# Side-chain swaps in a minibinder against a TPM domain protein

The target was a TPM domain-containing protein from Thermaceae, or possibly one domain of it: MLRPRLTVALLMGLSVALSASMDDPLSGRASPVHQEAPTLSEAEVTRLIATARSEVLLEMSVFDDRAIAEGYRVAVAERGAKGYILTRADTAEIGASYLPWASILSGTGARLLAYTRGDYVVVDRRVAVIREQRMGLPVYRLEENPKRVAALVRQFVEAYRVARPYSVEGLVRRAAQKYLR

The starting design was a 72-residue minibinder with three helices: MMEEKIKKLEEYQNQLLEYQKLIKEARKRGDKEGAEKLFKEYAGVLKSAFAHAMGNEELEEIFRKFYEEHIV

This is the structural model for those sequences.
């Protein structure tokens, strides 16, 4: 009923864990790359975001991710963190979007961009979750490198400053133009 | 207890549908100020419905279906 997507995410989690073990003497695939940040399950993503003490910065091209949305809700609504959301203007009105749900939480600022530059969540300016797509399924990577986290923070702040404010009122007005013509 | 929460959500749903009707009527008669006031009230009720359903998976799913079908 509500769980088919969770099942798919579990399968992706297993796949990623196996690949991480294969690389290293090697050259080709070797973790070369600890640059290949560890992956997280959906449950781990939710828990990490929920641990925010002061701030959550969330940018997504489509904010349709339940694991991220639930972690965000706990951090902001239950723990009192401040939340800031950027998403693409043309996806703010889709029914699967968590943007209206999140935007009503006290301490949330939400703004819209014509285009986004990545899918990620920064927690307390210290760690980030980066969401990628592999074969149509989400993969979540943990980013703990302070320089890379700081770069995401700068990118977010820059975009947020110029983004257009979002409101449920604006959503309703735009939707009404489609239904009430 | 759960019955009461579902009933309250249904009341929000009915209010939202009534606002859609009122907004349509205000626009048809050219009442821009009335339509604007109604949009703000409608958005307030929508926020209340989200807040009521939030954190309860069953209420969230009920309202998401309504939202997809009637609001967006």
């Amino acid at each position: 009923m509500l769980r088919p997507r969770l099942t798919v995410a579990l399968l992706m989690g297993l796949s990623v864990a196996l690949s991480a073990s294969m690389d290293d003497p090697l050259s080709g695939r070797a973790s070369p790359v600890h640059q290949e940040a560890p992956t997280l399950s959906e449950a781990e993503v939710t828990r990490l975001i929920a641990t925010a003490r002061s701030e959550v910065l969330l940018e997504m091209s489509v904010f349709d991710d339940r694991a991220i949305a639930e972690g965000y809700r706990v951090a902001v609504a239950e723990r009192g963190a401040k939340g800031y959301i950027l998403t693409r203007a043309d996806t703010a009105e889709i029914g699967a979007s968590y943007l209206p749900w999140a935007s009503i939480l006290s301490g949330t600022g939400a703004r819209l961009l014509a285009y986004t530059r990545g899918d990620y969540v920064v927690v307390d300016r210290r760690v980030a979750v980066i969401r990628e797509q592999r074969m149509g399924l989400p993969v979540y990577r943990l980013e703990e490198n302070p320089k890379r986290v700081a770069a995401l923070v700068r990118q977010f702040v820059e975009a947020y400053r110029v983004a257009r404010p979002y409101s449920v009122e604006g959503l309703v007005r735009r939707a009404a133009q489609k239904y009430l013509r | 207890m759960m019955e009461e929460k579902i009933k309250k959500l249904e009341e929000y749903q009915n209010q939202l549908l009534e606002y859609q009707k009122l907004i349509k009527e205000a626009r048809k008669r050219g009442d821009k100020e009335g339509a604007e006031k109604l949009f703000k009230e409608y958005a307030g009720v929508l926020k209340s419905a989200f807040a009521h359903a939030m954190g309860n998976e069953e209420l969230e799913e009920i309202f998401r279906k309504f939202y997809e079908e009637h609001i967006v």

The site spanned two neighboring patches of the target. One combined the E93 to A96 loop with a helical stretch carrying Y98, P100, W101, I104 and L105, flanked by R66 and R73. The other was a helical face running from V168 to L180, largely hydrophobic apart from charged residues such as E169 and R173.

All structures and outcomes here were computed, so experiments might tell a different story. Each mutant was compared with the parent sequence, meaning the best design up to that point.

## A53->G

Binder A53, in helix 2, rested against target W101. The model suggested that swapping it for glycine severely hindered recognition of the target.

No reliable bound arrangement emerged. Glycine removes the methyl group and loosens helices, and either effect could have been responsible.

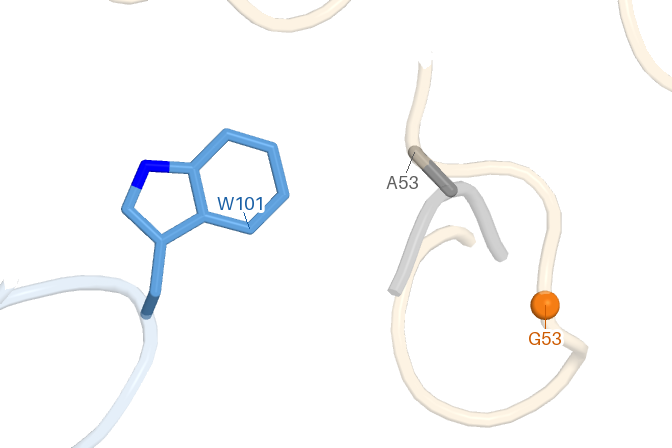
A53->G laid onto the parent's pose near target W101, with the old side chain gray, the new one orange and the target blue. Dashes in these pictures mark polar contacts in a single prediction; only those that persist from model to model count as bonds in the text.

## E60->S

Binder E60, in helix 3, also leaned on target W101. The serine mutant was predicted to be far less able to bind.

It could not be placed on the target with confidence. Serine may have been too short to stand in for glutamate, and it favors helices less.

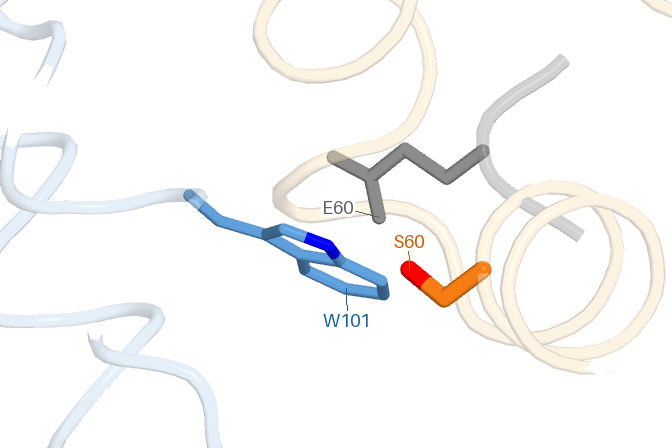
E60->S beside target W101.

## E60->Y

The same binder glutamate, next to target W101, was swapped for tyrosine. In the prediction, this mutant underperformed the parent sequence by a wide margin.

Its placement was also uncertain. With both a small and a bulky neutral residue faring badly, glutamate's charge may have mattered, although the W101 contact alone did not explain why.

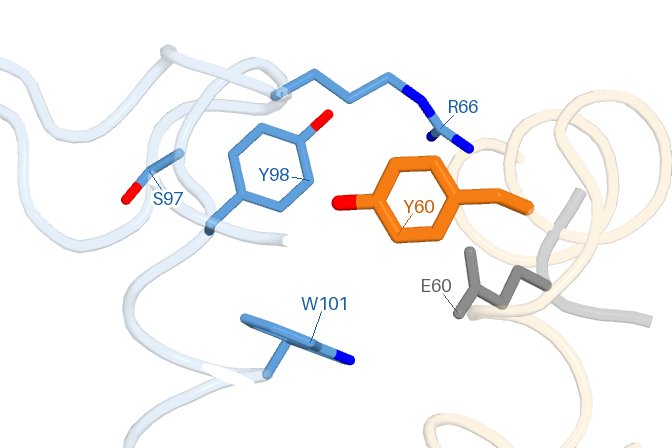
E60->Y with target R66, S97, Y98 and W101.

## Y67->K

Binder Y67, in helix 3, lay against target G95 and P100. With lysine there, binding was expected to be looser than for the parent sequence.

The model found no convincing complex. Glycine and proline offer a surface that suits a broad ring, which a flexible, charged chain probably covered poorly.

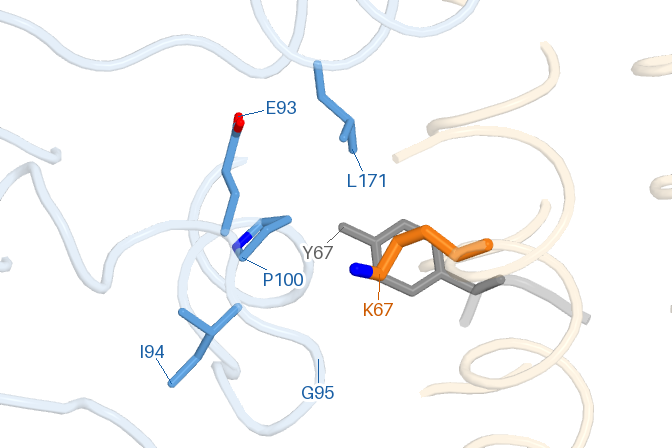
Y67->K with target E93, I94, G95, P100 and L171.

## V72->I

V72, the binder's C-terminal residue, touched target L171 and made a backbone hydrogen bond to target Y179. Computationally, the isoleucine mutant bound far more favorably, and it became the parent sequence.

I72 met target I94, and its backbone bond moved to target K178. Elsewhere, binder R64 gained a hydrogen bond to target Y98, while binder A43 lost touch with target E169. The longer side chain may have seated the tail better by reaching the target's loop.

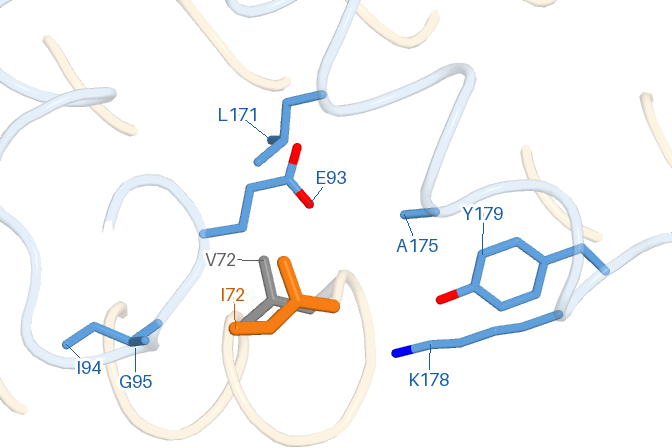
V72->I among target residues including I94, L171, K178 and Y179.

## Q20->R

Binder Q20, in helix 1, sat against target Y179. The forecast was that with arginine there, the binder would bind about equally well, so glutamine stayed.

R20 kept the same contact. Both side chains can lay methylene groups against a ring, and the added charge apparently contributed little.

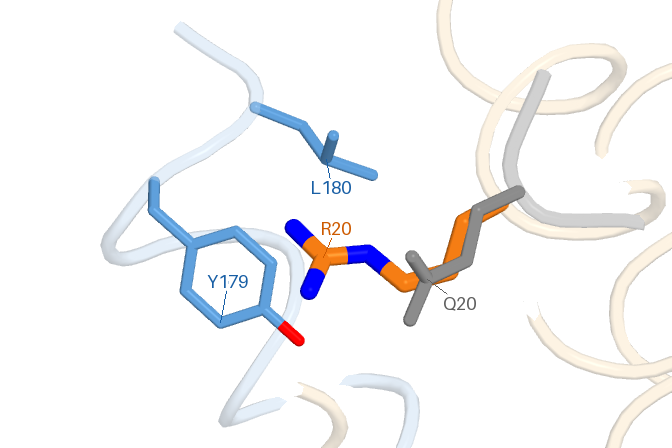
Q20->R near target Y179 and L180.

## R27->H

Further along helix 1, binder R27 touched target L180. The model suggested that histidine enhanced recognition, and the swap was carried forward.

H27 stayed against L180 and hydrogen-bonded to its backbone. Binder F39 also reached L180, and binder A43 regained target E169. A ring may have fitted this end of the target helix better than a long, charged chain.

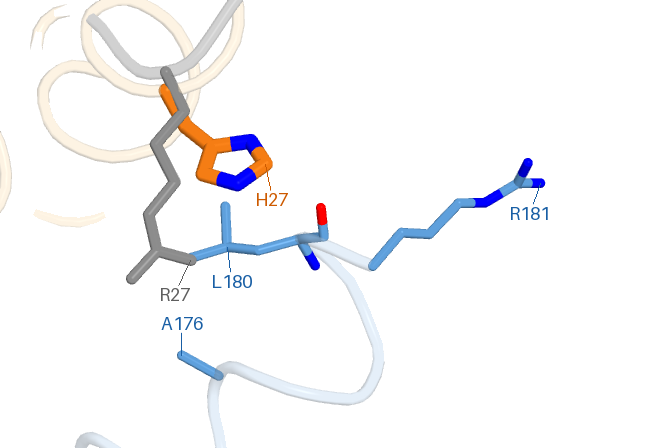
R27->H with target A176, L180 and R181.

## Y42->I

Binder Y42, in helix 2, contacted target V172. Isoleucine was predicted to leave the binder about as able to bind, and it was not kept.

I42 still met V172. Binder E60 picked up target Y98, while binder F39 lost target L180. A hydrophobic contact seemed sufficient here, with or without a ring.

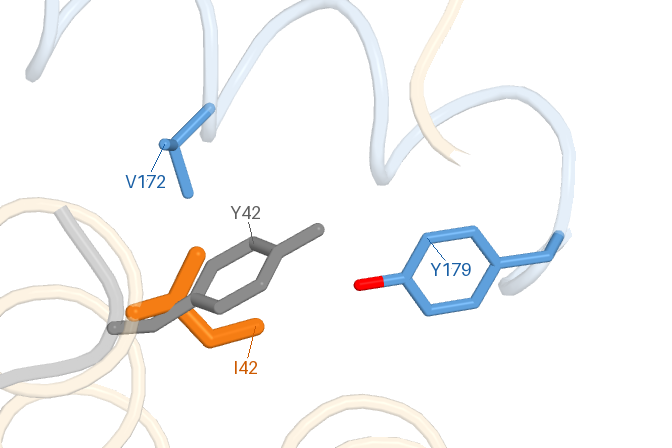
Y42->I beside target V172 and Y179.

## F50->K

Binder F50, in helix 2, nestled against target P100 and W101. The lysine mutant fell far short of the parent sequence in the calculation.

No dependable binding geometry came out. The likely cost was trading an aromatic ring for a charge on a nonpolar surface.

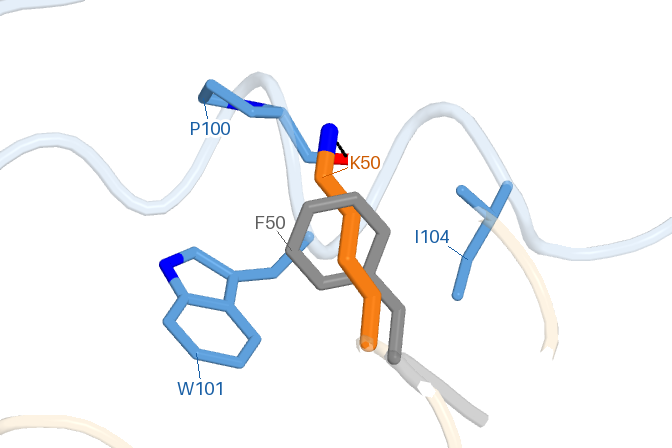
F50->K with target P100, W101 and I104.

## K24->M

Binder K24, in helix 1, lay along target Y179. With methionine, predicted binding was roughly on par with the parent sequence, which kept its lysine.

M24 touched target L180 as well as Y179. The extra contact brought no clear benefit, perhaps because it lay at the rim of the site.

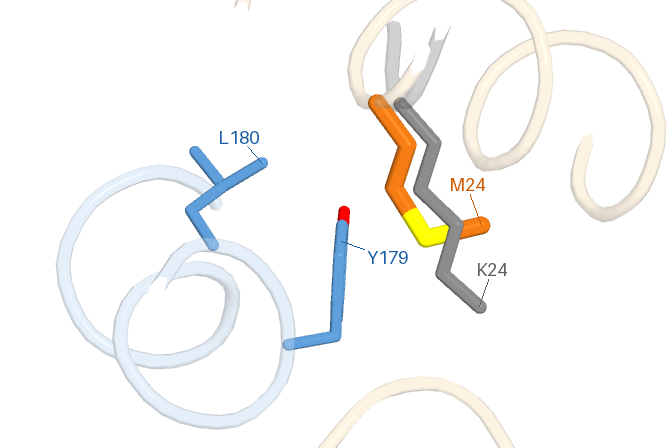
K24->M near target Y179 and L180.

## M54->F

Binder M54, in the loop between helices 2 and 3, reached target A69, R73, W101, A102 and L105. Computationally, the phenylalanine mutant bound more favorably, and it became the parent sequence.

F54 exchanged target A102 for Y98 and kept the other neighbors. A rigid ring plausibly filled this partly aromatic pocket better than flexible methionine.

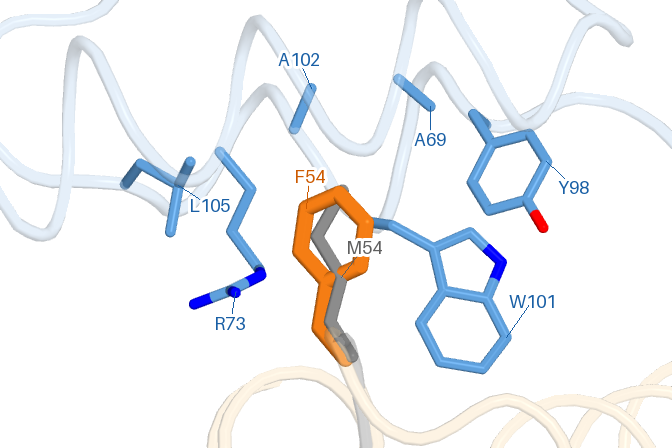
M54->F amid target A69, R73, Y98, W101, A102 and L105.

## F63->R

Binder F63, in helix 3, pressed on target W101. If arginine took its place, the model predicted, binding would be much worse.

The mutant had no well-defined position on the target. Arginine probably disrupted the nonpolar cluster around the tryptophan.

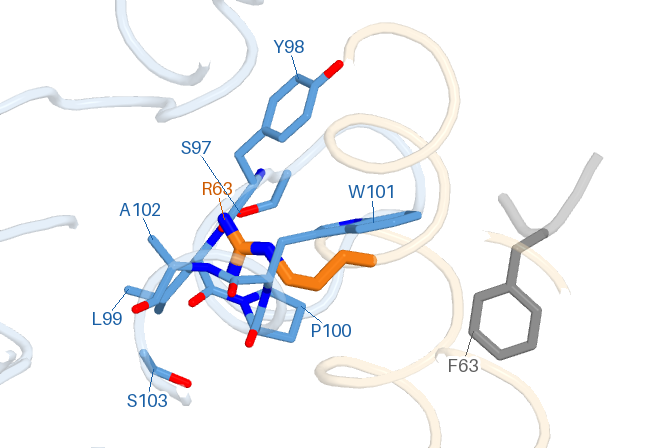
F63->R laid onto the parent's pose, with target S97 through S103, including W101.

## F39->L

Binder F39, in helix 2, covered target V172, R173 and A176. The model suggested that leucine had little effect on recognition, and phenylalanine was retained.

L39 only grazed those residues, while binder A43 gained contact with target V172. Either that compensated, or close packing at position 39 was not essential.

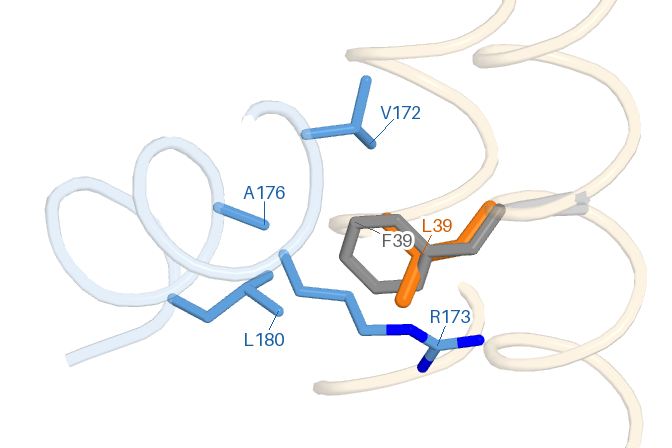
F39->L with target V172, R173, A176 and L180.

## F63->Y

Binder F63, still against target W101, was swapped for tyrosine. This was predicted to leave the binder less able to bind.

Y63 kept the W101 contact. Binder K24 gained target L180, and binder A43 lost target E169. Those changes did not clearly explain the result, but together with the arginine mutant, it suggested that position 63 disfavored polar groups, even a hydroxyl.

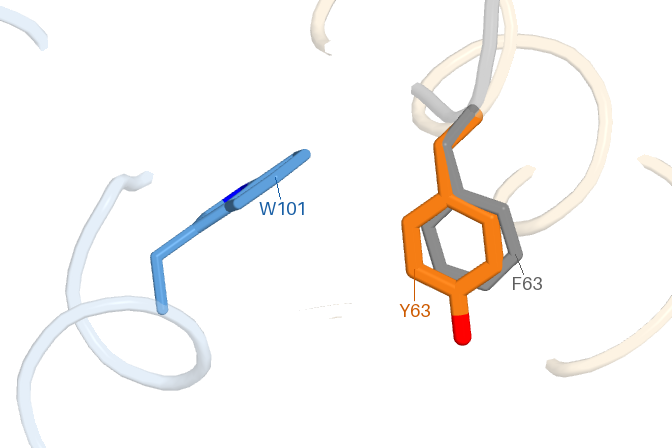
F63->Y beside target W101.

## Y67->H

In the current parent sequence, binder Y67 touched target G95 and L171. The histidine mutant greatly underperformed that parent in the prediction.

The binder shifted on the target, and H67 found no consistent partner. Binder A43 lost target E169, and binder I72 lost its backbone bond to target K178. Like lysine, the smaller, polar ring probably could not replace tyrosine's broad surface.

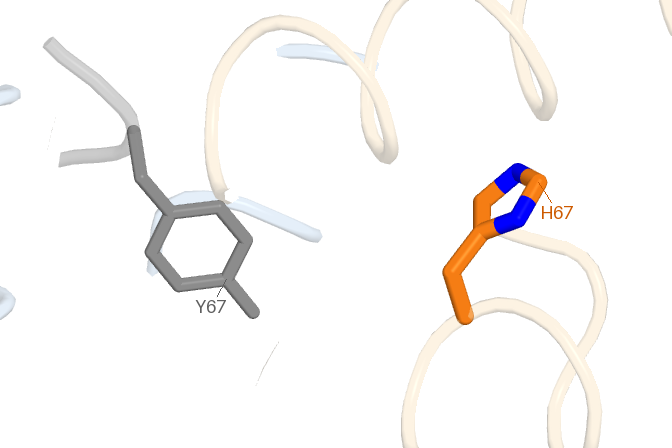
Y67->H with the parent binder laid onto the new pose and no target residue close enough to draw.

## H27->Y

Binder H27 now rested on target L180 without its earlier hydrogen bond. With tyrosine, binding was expected to be about level with the parent sequence, so histidine stayed.

Y27 also lay against L180. That fitted the idea that a ring mattered more here than a particular hydrogen bond.

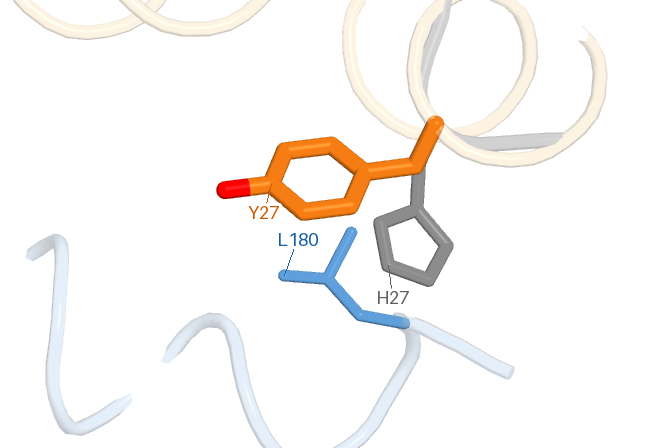
H27->Y beside target L180.

## I72->R

Binder I72 touched target I94 and made a backbone hydrogen bond to target K178. Computationally, the arginine mutant bound comparably, and it was not adopted.

R72 kept the K178 bond. Both R72 and binder Y67 touched target E93 and hydrogen-bonded to its backbone, while binder E60 met target Y98. Isoleucine and arginine both extend further than valine, so reaching this loop while holding K178 may have mattered more than hydrophobicity.

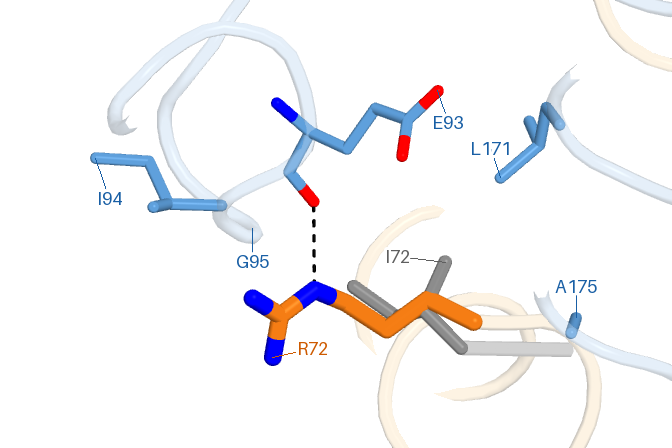
I72->R with target E93, I94, G95, L171 and A175.

## The resulting design

The best design combined V72->I, R27->H and M54->F, and was predicted to bind far better than the start: MMEEKIKKLEEYQNQLLEYQKLIKEAHKRGDKEGAEKLFKEYAGVLKSAFAHAFGNEELEEIFRKFYEEHII

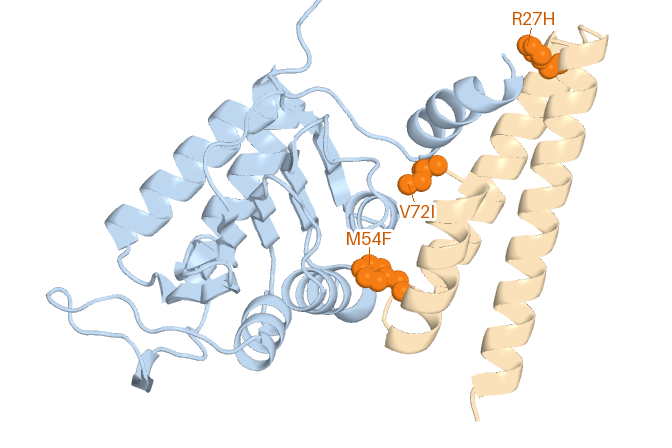
The whole complex, with the target pale blue, the binder pale orange and the swapped side chains H27, F54 and I72 as orange spheres.

## What this target wants from a binder

The predictions favored a nonpolar collar around target W101, built from binder alanine at 53 and phenylalanines at 50, 54 and 63. They also favored glutamate at 60. In the confidently modelled final complex, it touched target W101, formed a salt bridge with target R66 and hydrogen-bonded to target Y98, despite the like charge of target E70 nearby.

Toward the target's loop, the model preferred tyrosine at binder position 67 and either isoleucine or arginine over valine at 72. Against target L180, it preferred a ring at 27. Binder positions 20, 24, 39 and 42 were more forgiving, though each saw only one alternative.

The swaps to avoid, by these predictions, were glycine at 53, serine or tyrosine at 60, lysine or histidine at 67, positive charge at 50 or 63, and even an added hydroxyl at 63.